Fitting a minibinder to an ArpU family regulator

A tyrosine stood out at the binding site of the target, an ArpU family phage transcriptional regulator from Clostridium. Its aromatic ring projected from a helix, with aliphatic and acidic side chains as neighbours. The binder was a helical miniprotein of 63 residues. All structures and binding changes here were computed, not measured, and reflect how a structure prediction model judged each mutant's interface.

Target sequence: MKIEKELYRKIKREVENDLKNYPYYLISIETPGLGSAIRPDVIIDKNLSPSDPVGKSIVDIEYKRALVNAVGFVYDRLDKQSKRIIECSYFRDDVSVNEVKDELQIDKNKYYKLKENALYKFAIGIGYC

Starting binder: PLSPAGRRLLRAALQDPAFASRFSAEQIEQVLRENPDVVAALREDPAETGFWLRLLRALRARQ

Predicted complex (target, then binder):
């Protein structure tokens, strides 16, 4: 029972990390030489070479493609409220929880229930359970 | 259709994810490069996504 809760928390953390990485991975596979075009501050980082997309291993490239496809597949099949909650929680950083709750006309309990249910669907869809 | 090496790698990974540690990352990457049709099929097949991501995660962890 303790182990199951710890496993759940670990899986949730991994799912949340993958969702936070999704926008960056999507840019990386769509514009390999210009992967920072949507984020100008990333282009300034000289440690991230925009001229080295060919040097990446096939494993790393295919991982990013597979993750992006899987996240997109699950996301596209979420209801409208769950899509908005996931988008504002992980894919962008300019909308607060309170703003989303007001927009969707839902209370805190409904918000977190929708979010947790969506995270569970992602856990299944990206291969953690 | 899968090459014989690609089929053995995929079967082993399906049965025991730790089995991938018996091969070097270079060996596994070479099999993937030699089998672009298999890679494309795994990338696009929703039924294989869980397996494919688990394999790729295991391989990335060895880098």
């Amino acid at each position: 029972m303790k182990i199951e809760k710890e496993l759940y928390r670990k899986i949730k953390r991994e799912v949340e990390n993958d969702l936070k990485n999704y926008p960056y991975y999507l840019i990386s596979i769509e514009t390999p030489g210009l992967g920072s075009a949507i984020r100008p501050d990333v282009i300034i980082d000289k440690n991230l070479s925009p001229s080295d997309p060919v040097g990446k291993s096939i494993v790393d490239i295919e991982y990013k493609r597979a993750l992006v496809n899987a996240v997109g597949f699950v996301y596209d099949r979420l209801d409208k409220q769950s899509k908005r909650i996931i988008e504002c929680s992980y894919f962008r950083d300019d909308v607060s929880v309170n703003e989303v709750k007001d927009e969707l006309q839902i209370d805190k309990n409904k918000y977190y229930k929708l979010k947790e249910n969506a995270l569970y669907k992602f856990a299944i869809g990206i291969g953690y359970c | 259709p899968l090459s014989p090496a690609g089929r053995r790698l995929l079967r082993a990974a399906l049965q025991d994810p730790a089995f991938a540690s018996r091969f070097s990352a270079e060996q596994i990457e070479q099999v993937l490069r030699e089998n672009p049709d298999v890679v494309a099929a795994l990338r696009e097949d929703p039924a294989e996504t869980g397996f494919w991501l688990r394999l790729l995660r295991a391989l990335r962890a060895r880098q």

Each mutant was built from and compared with the best design so far, called the reference. Replacements were always in the binder.

1. Leu53Phe replaced a helix 5 leucine that nestled among target Tyr63, Ala66, Leu67 and Ile126. When it was applied, binding was predicted to weaken sharply. The mutant could not be placed confidently on the target, suggesting that this hydrophobic pocket suited a branched side chain better than a rigid ring.

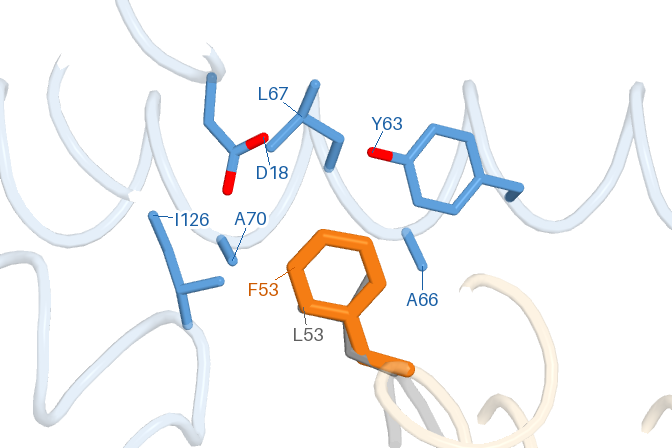
Leu53Phe, with the old side chain gray, the new one orange, and target residues including Tyr63, Ala66, Leu67 and Ile126 blue. The close-ups each come from a single predicted structure, whose polar contacts are dashed; the text follows the consensus of the predictions, so the two can differ.

2. Arg57Lys and Arg60Phe altered helix 5 arginines that both leaned on target Tyr63 and formed salt bridges with target Asp18 and Asp60, respectively. Arg57 also hydrogen-bonded to the target's Tyr128 and Ile126 backbone. The pair pushed predicted binding far downward, leaving no reliable arrangement. Lysine may have lacked arginine's hydrogen-bonding reach, and phenylalanine had no charge to offer, but their effects were not separated.

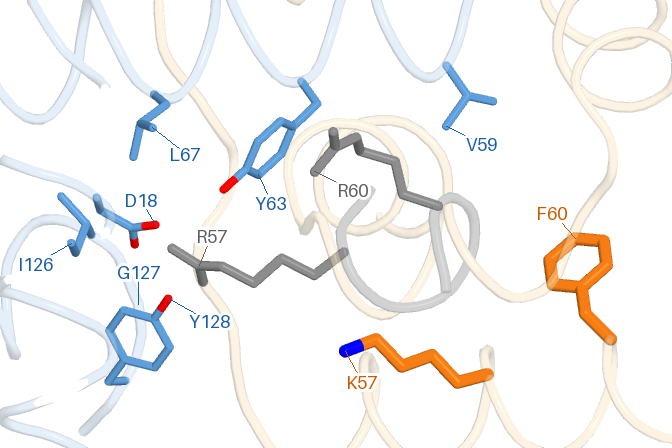
Arg57Lys and Arg60Phe overlaid on the reference pose, near target Asp18, Tyr63, Ile126 and Tyr128.

3. Arg43Leu, Leu53Arg and Gln63Ile changed a helix 4 arginine paired with target Glu62, the pocket leucine, and a terminal glutamine that grazed target Ser57, Val59 and Asp60. Introduced together, they severely impaired modelled binding, and the complex became uncertain. Burying a charge and losing a salt bridge were both plausible causes.

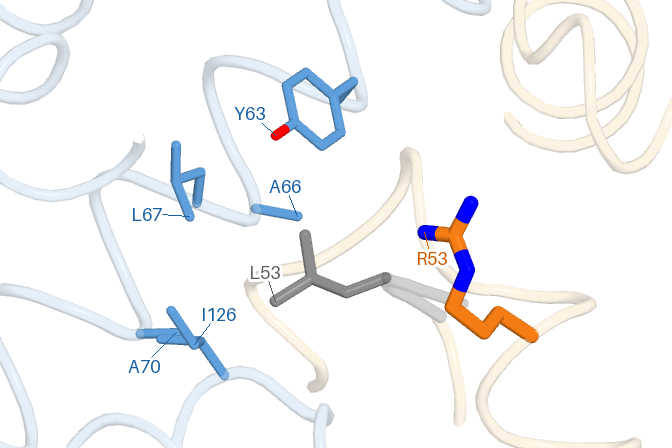
Leu53Arg overlaid on the reference pose, among target Tyr63, Ala66, Leu67 and Ile126.

4. Leu53Trp and Leu56Ile changed the pocket leucine and its neighbour one turn along, which rested on target Val59, Glu62 and Tyr63. Predicted affinity afterwards was greatly reduced, with no trustworthy placement. Tryptophan probably fitted poorly, as inferred for phenylalanine, though isoleucine's branching near the backbone could also have contributed.

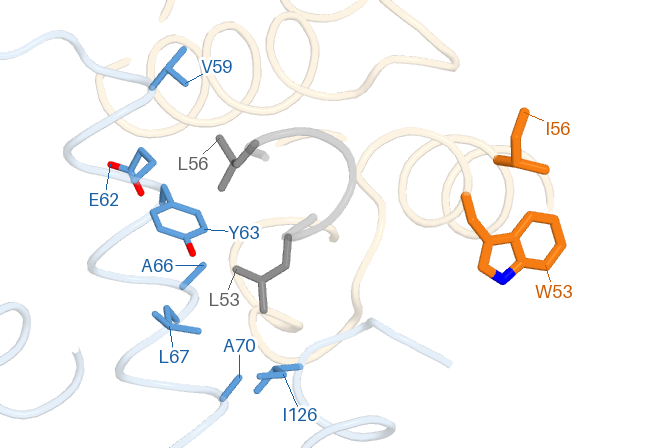
Leu53Trp and Leu56Ile overlaid on the reference pose, near target Val59, Tyr63, Ala66 and Ile126.

5. Arg33Val shortened a helix 3 side chain lying against target Ile58, while Arg60Trp replaced the partner of target Asp60 and Tyr63. The computed outcome, relative to the reference, was a large loss. No dependable complex emerged, perhaps because valine fell short of Ile58 or tryptophan forfeited the salt bridge.

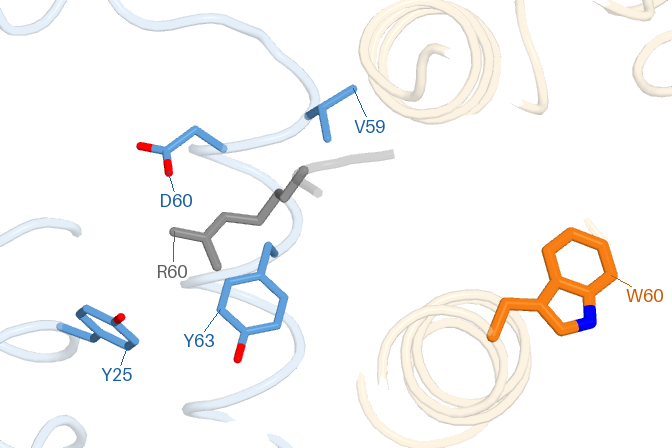
Arg60Trp overlaid on the reference pose, near target Tyr25, Val59, Asp60 and Tyr63.

6. Leu32Met in helix 3 and Thr49Asn in helix 5 replaced marginal contacts: leucine brushed target Ile58, and threonine brushed target Ala70 and Gly125. When both were applied, binding was expected to strengthen, and this mutant became the reference. Met32 lay against target Ile58, Val59 and Glu62, and Asn49 against Ala70. Binder Arg43 gained packing with target Glu62, Ala66 and Asn69, while binder Leu56 lost it with target Val59. Methionine's flexible length may have closed a gap, although neither replacement was tested alone.

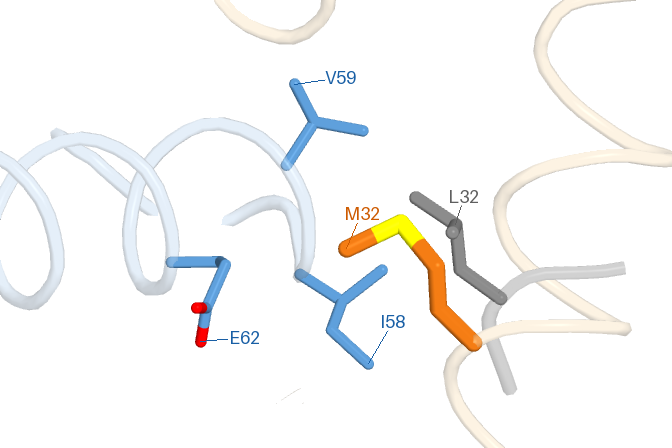
Leu32Met beside target Ile58, Val59 and Glu62.

7. Glu48Gln neutralized a helix 5 residue with no consistent target contact. Basically, it moved predicted binding nowhere, and the reference stood. Gln48 also found no partner. Binder Arg57 traded its bonds to target Asp18 and Tyr128 for one to the Gly127 backbone. The charge at position 48 apparently mattered little.

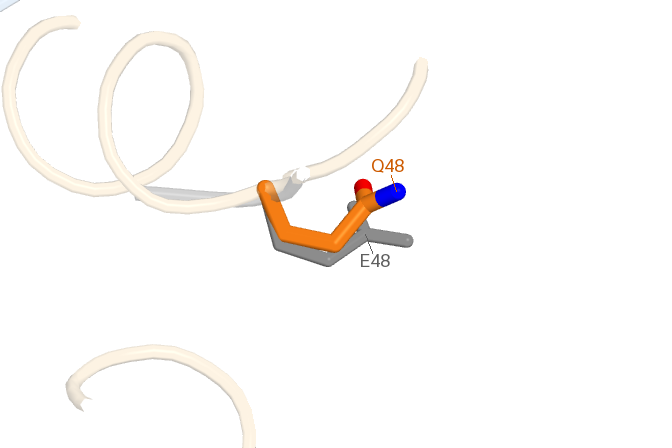
Glu48Gln, with no target residue near enough to draw.

8. Leu42Phe enlarged a helix 4 residue that had no lasting contact with the target. Introduced into this reference, it strongly impaired predicted binding. Phe42 did not engage the target either, so the contacts left the loss unexplained.

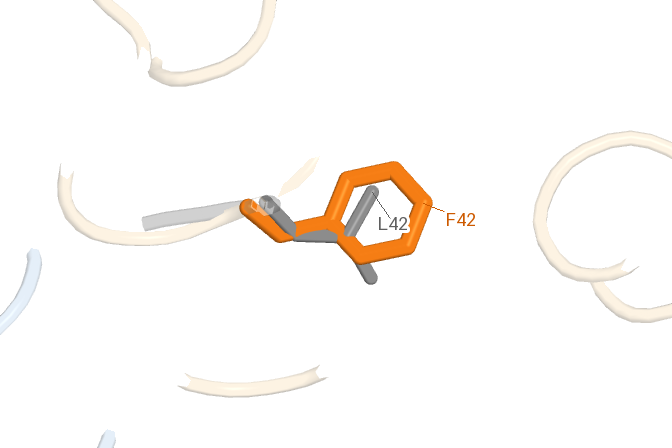
Leu42Phe, with no target residue within drawing range.

9. Ala25Val, Ala40Glu and Glu48Gln changed residues in helices 3, 4 and 5, none in steady touch with the target. Computed affinity afterwards was improved, and all three were carried forward. Only Val25 reached the target, skimming Val59, while binder Met32 lost its packing there. These small shifts did not clearly explain the gain.

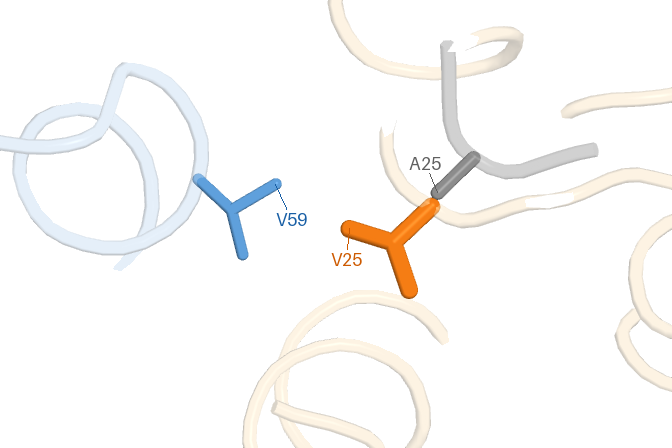
Ala25Val beside target Val59.

10. Trp52Leu replaced a helix 5 tryptophan that lay against target Glu62 and hydrogen-bonded to it. The predicted outcome was a gain, giving a new reference. Leu52 only grazed target Ala66, but binder Asn49 shifted from target Ala70 to pack against Ala66 and bond to its backbone. Binder Arg43 gained a backbone hydrogen bond with target Asn69 while losing packing against Glu62, and binder Arg57 lost its bridge to target Asp18. Removing the bulky ring may have let the helices settle more favorably.

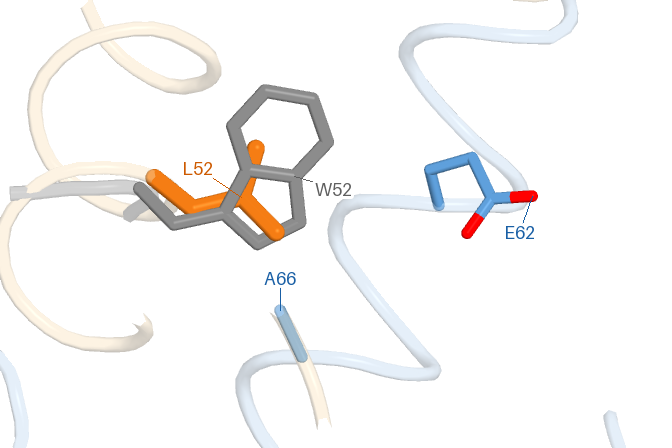
Trp52Leu beside target Glu62 and Ala66.

11. Pro46Val altered a loop proline resting on target Phe73. When it was applied, binding was predicted to weaken greatly. Valine still met Phe73, and binder Arg54 gained packing against target Gly127, but binder Arg43, Glu44 and Arg57 lost contacts with target Ala66, Asn69 and Tyr63, respectively. Proline's rigidity had probably helped align the flanking helices.

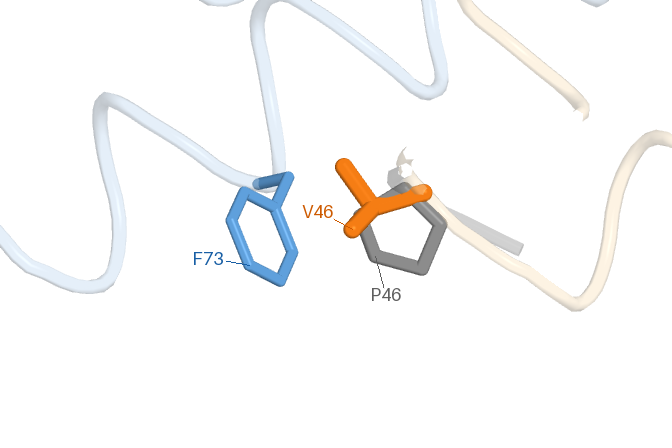
Pro46Val beside target Phe73.

12. Glu29Lys reversed the charge of a helix 3 residue lying across target Ile58 and Val59, and Leu53Gln made the pocket residue polar. Together they drove modelled binding steeply downward, and no convincing complex remained. Glutamine's amide was likely costly to bury, though the lysine may have shared the blame.

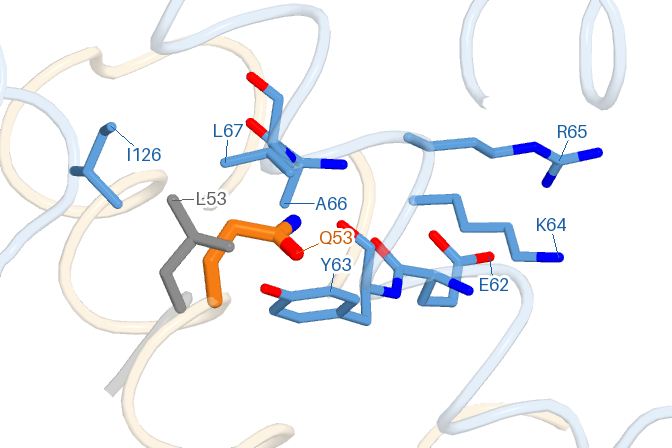
Leu53Gln overlaid on the reference pose, near target Tyr63, Ala66, Leu67 and Ile126.

13. Glu29Arg and Arg43Glu reversed two charges. Glu29 had covered target Ile58 and Val59, while Arg43 had bridged to target Glu62 and touched Arg65, Ala66 and Asn69. Once introduced, they badly impaired predicted binding, leaving the binder's position unresolved. Repulsion between Glu43 and target Glu62 was a reasonable explanation, but it was not isolated.

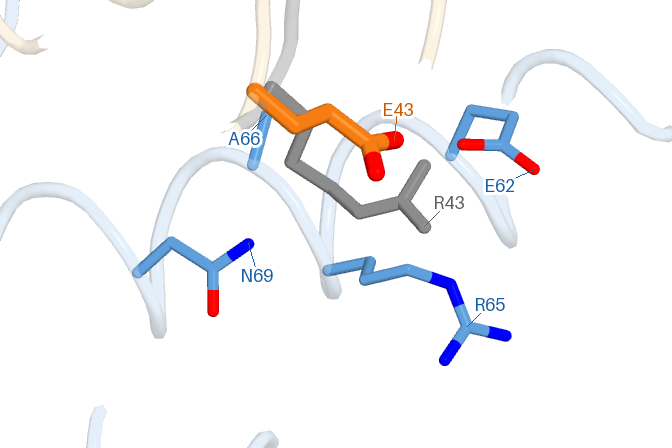
Arg43Glu near target Glu62, Arg65, Ala66 and Asn69.

14. Glu44Leu, Arg57Leu and Leu59Val came together. In helix 4, Glu44 had hydrogen-bonded to target Asn69. In helix 5, Arg57 had touched target Tyr63 and Tyr128 and bonded to the Ile126 and Gly127 backbone, and Leu59 had met target Val59. Predicted affinity was much reduced. Leu57 retained only Tyr63, the new valine kept its partner, and both Leu44 and binder Arg43 disengaged from Asn69. Hydrophobic contact apparently could not make up for the missing hydrogen bonds.

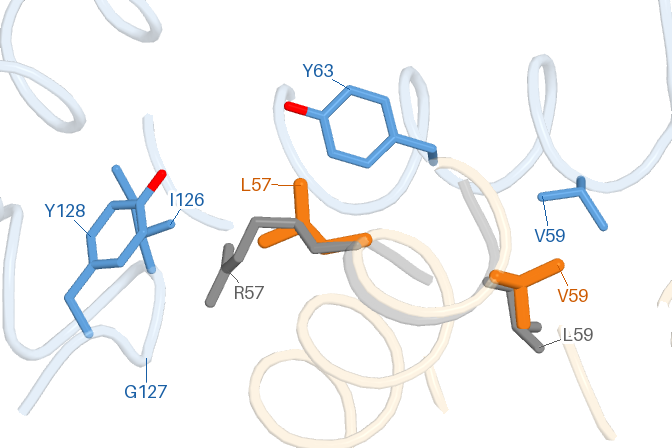
Arg57Leu and Leu59Val near target Val59, Tyr63, Ile126, Gly127 and Tyr128.

15. Glu29Arg and Leu56Val changed the glutamate over target Ile58 and Val59 and the leucine against target Val59, Glu62 and Tyr63. Compared with the reference, the computed outcome was a heavy loss, without a credible bound structure. Valine may have been too short and too poor a helix former, but Glu29Arg, shared with mutant 13, was also suspect.

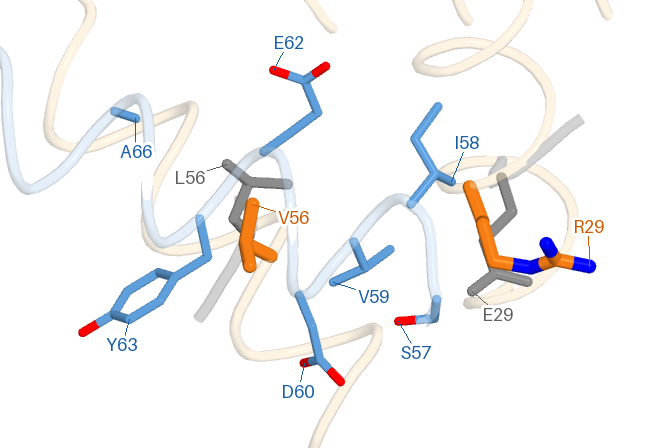
Leu56Val and Glu29Arg overlaid on the reference pose, near target Ile58, Val59, Glu62 and Tyr63.

16. Leu56Glu, Arg57Met and Arg60Trp replaced helix 5 side chains surrounding target Tyr63. When they were applied, binding was expected to weaken drastically, and no new contacts could be assigned with confidence. Likely costs included an acid beside target Glu62 and the loss of the arginines' polar bonds.

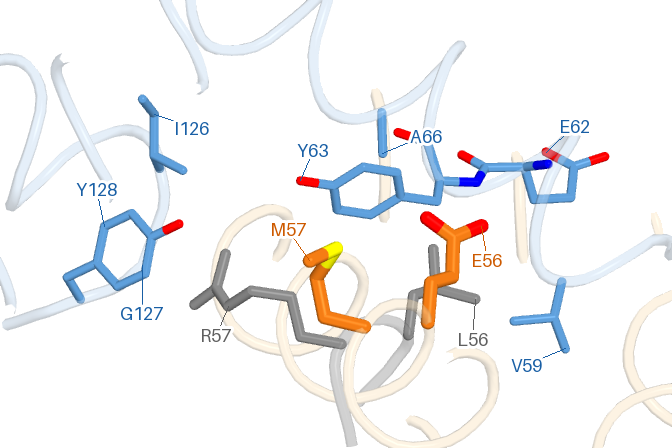
Arg57Met and Leu56Glu overlaid on the reference pose, near target Glu62, Tyr63, Ile126 and Tyr128.

17. Arg11Glu, Val31Ala and Leu42Phe changed residues without steady target contacts in helices 1, 3 and 4, while Glu44Asp shortened the partner of target Asn69. Together they pushed predicted binding upward, and all were kept. Asp44 preserved the hydrogen bond, binder Leu52 settled against target Ala66, and binder Arg43 lost packing with Asn69. The other new side chains stayed off the interface. Leu42Phe had been damaging alone in an earlier reference, so its effect probably depended on its surroundings, and no single replacement could be credited.

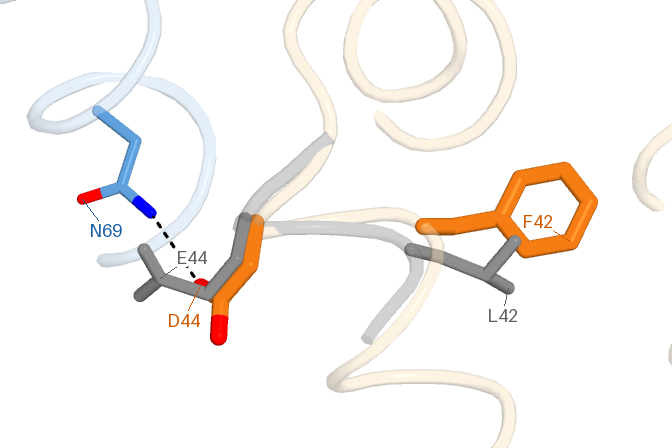
Glu44Asp and Leu42Phe, shown with target Asn69.

Mutant 17 was the best design overall, with predicted binding far better than at the start. It carried Arg11Glu, Ala25Val, Val31Ala, Leu32Met, Ala40Glu, Leu42Phe, Glu44Asp, Glu48Gln, Thr49Asn and Trp52Leu, and its interface was modelled with confidence.

Final binder: PLSPAGRRLLEAALQDPAFASRFSVEQIEQAMRENPDVVEAFRDDPAQNGFLLRLLRALRARQ

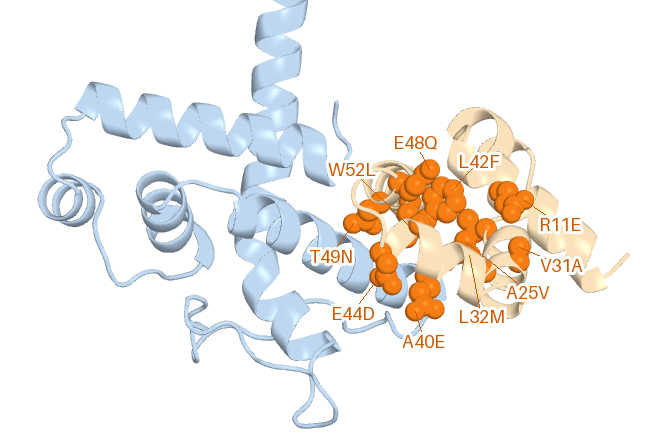
The final complex, with the target pale blue, the binder pale orange, and side chains differing from the start as orange spheres.

The predictions favored a binder that enclosed target Tyr63 with leucines at positions 53 and 56 and arginines at 57 and 60. The leucines supplied hydrophobic packing, while Arg57 bonded to the target backbone at Ile126 and Gly127 and Arg60 paired with target Asp60. Further along, they favored binder Arg43 opposite target Glu62, a hydrogen-bonding acid at 44 for target Asn69, and proline at 46 against target Phe73.

Predicted gains came around this core, with leucine instead of tryptophan at binder position 52 and with Met32 and Asn49 as a pair. The predictions argued against aromatic, polar or charged residues at 53, valine at 46, a positive charge at 29, and replacing Leu56 or the interface arginines. Of those warnings, only Leu53Phe and Pro46Val rested on single replacements, and the rest were inferred from combinations.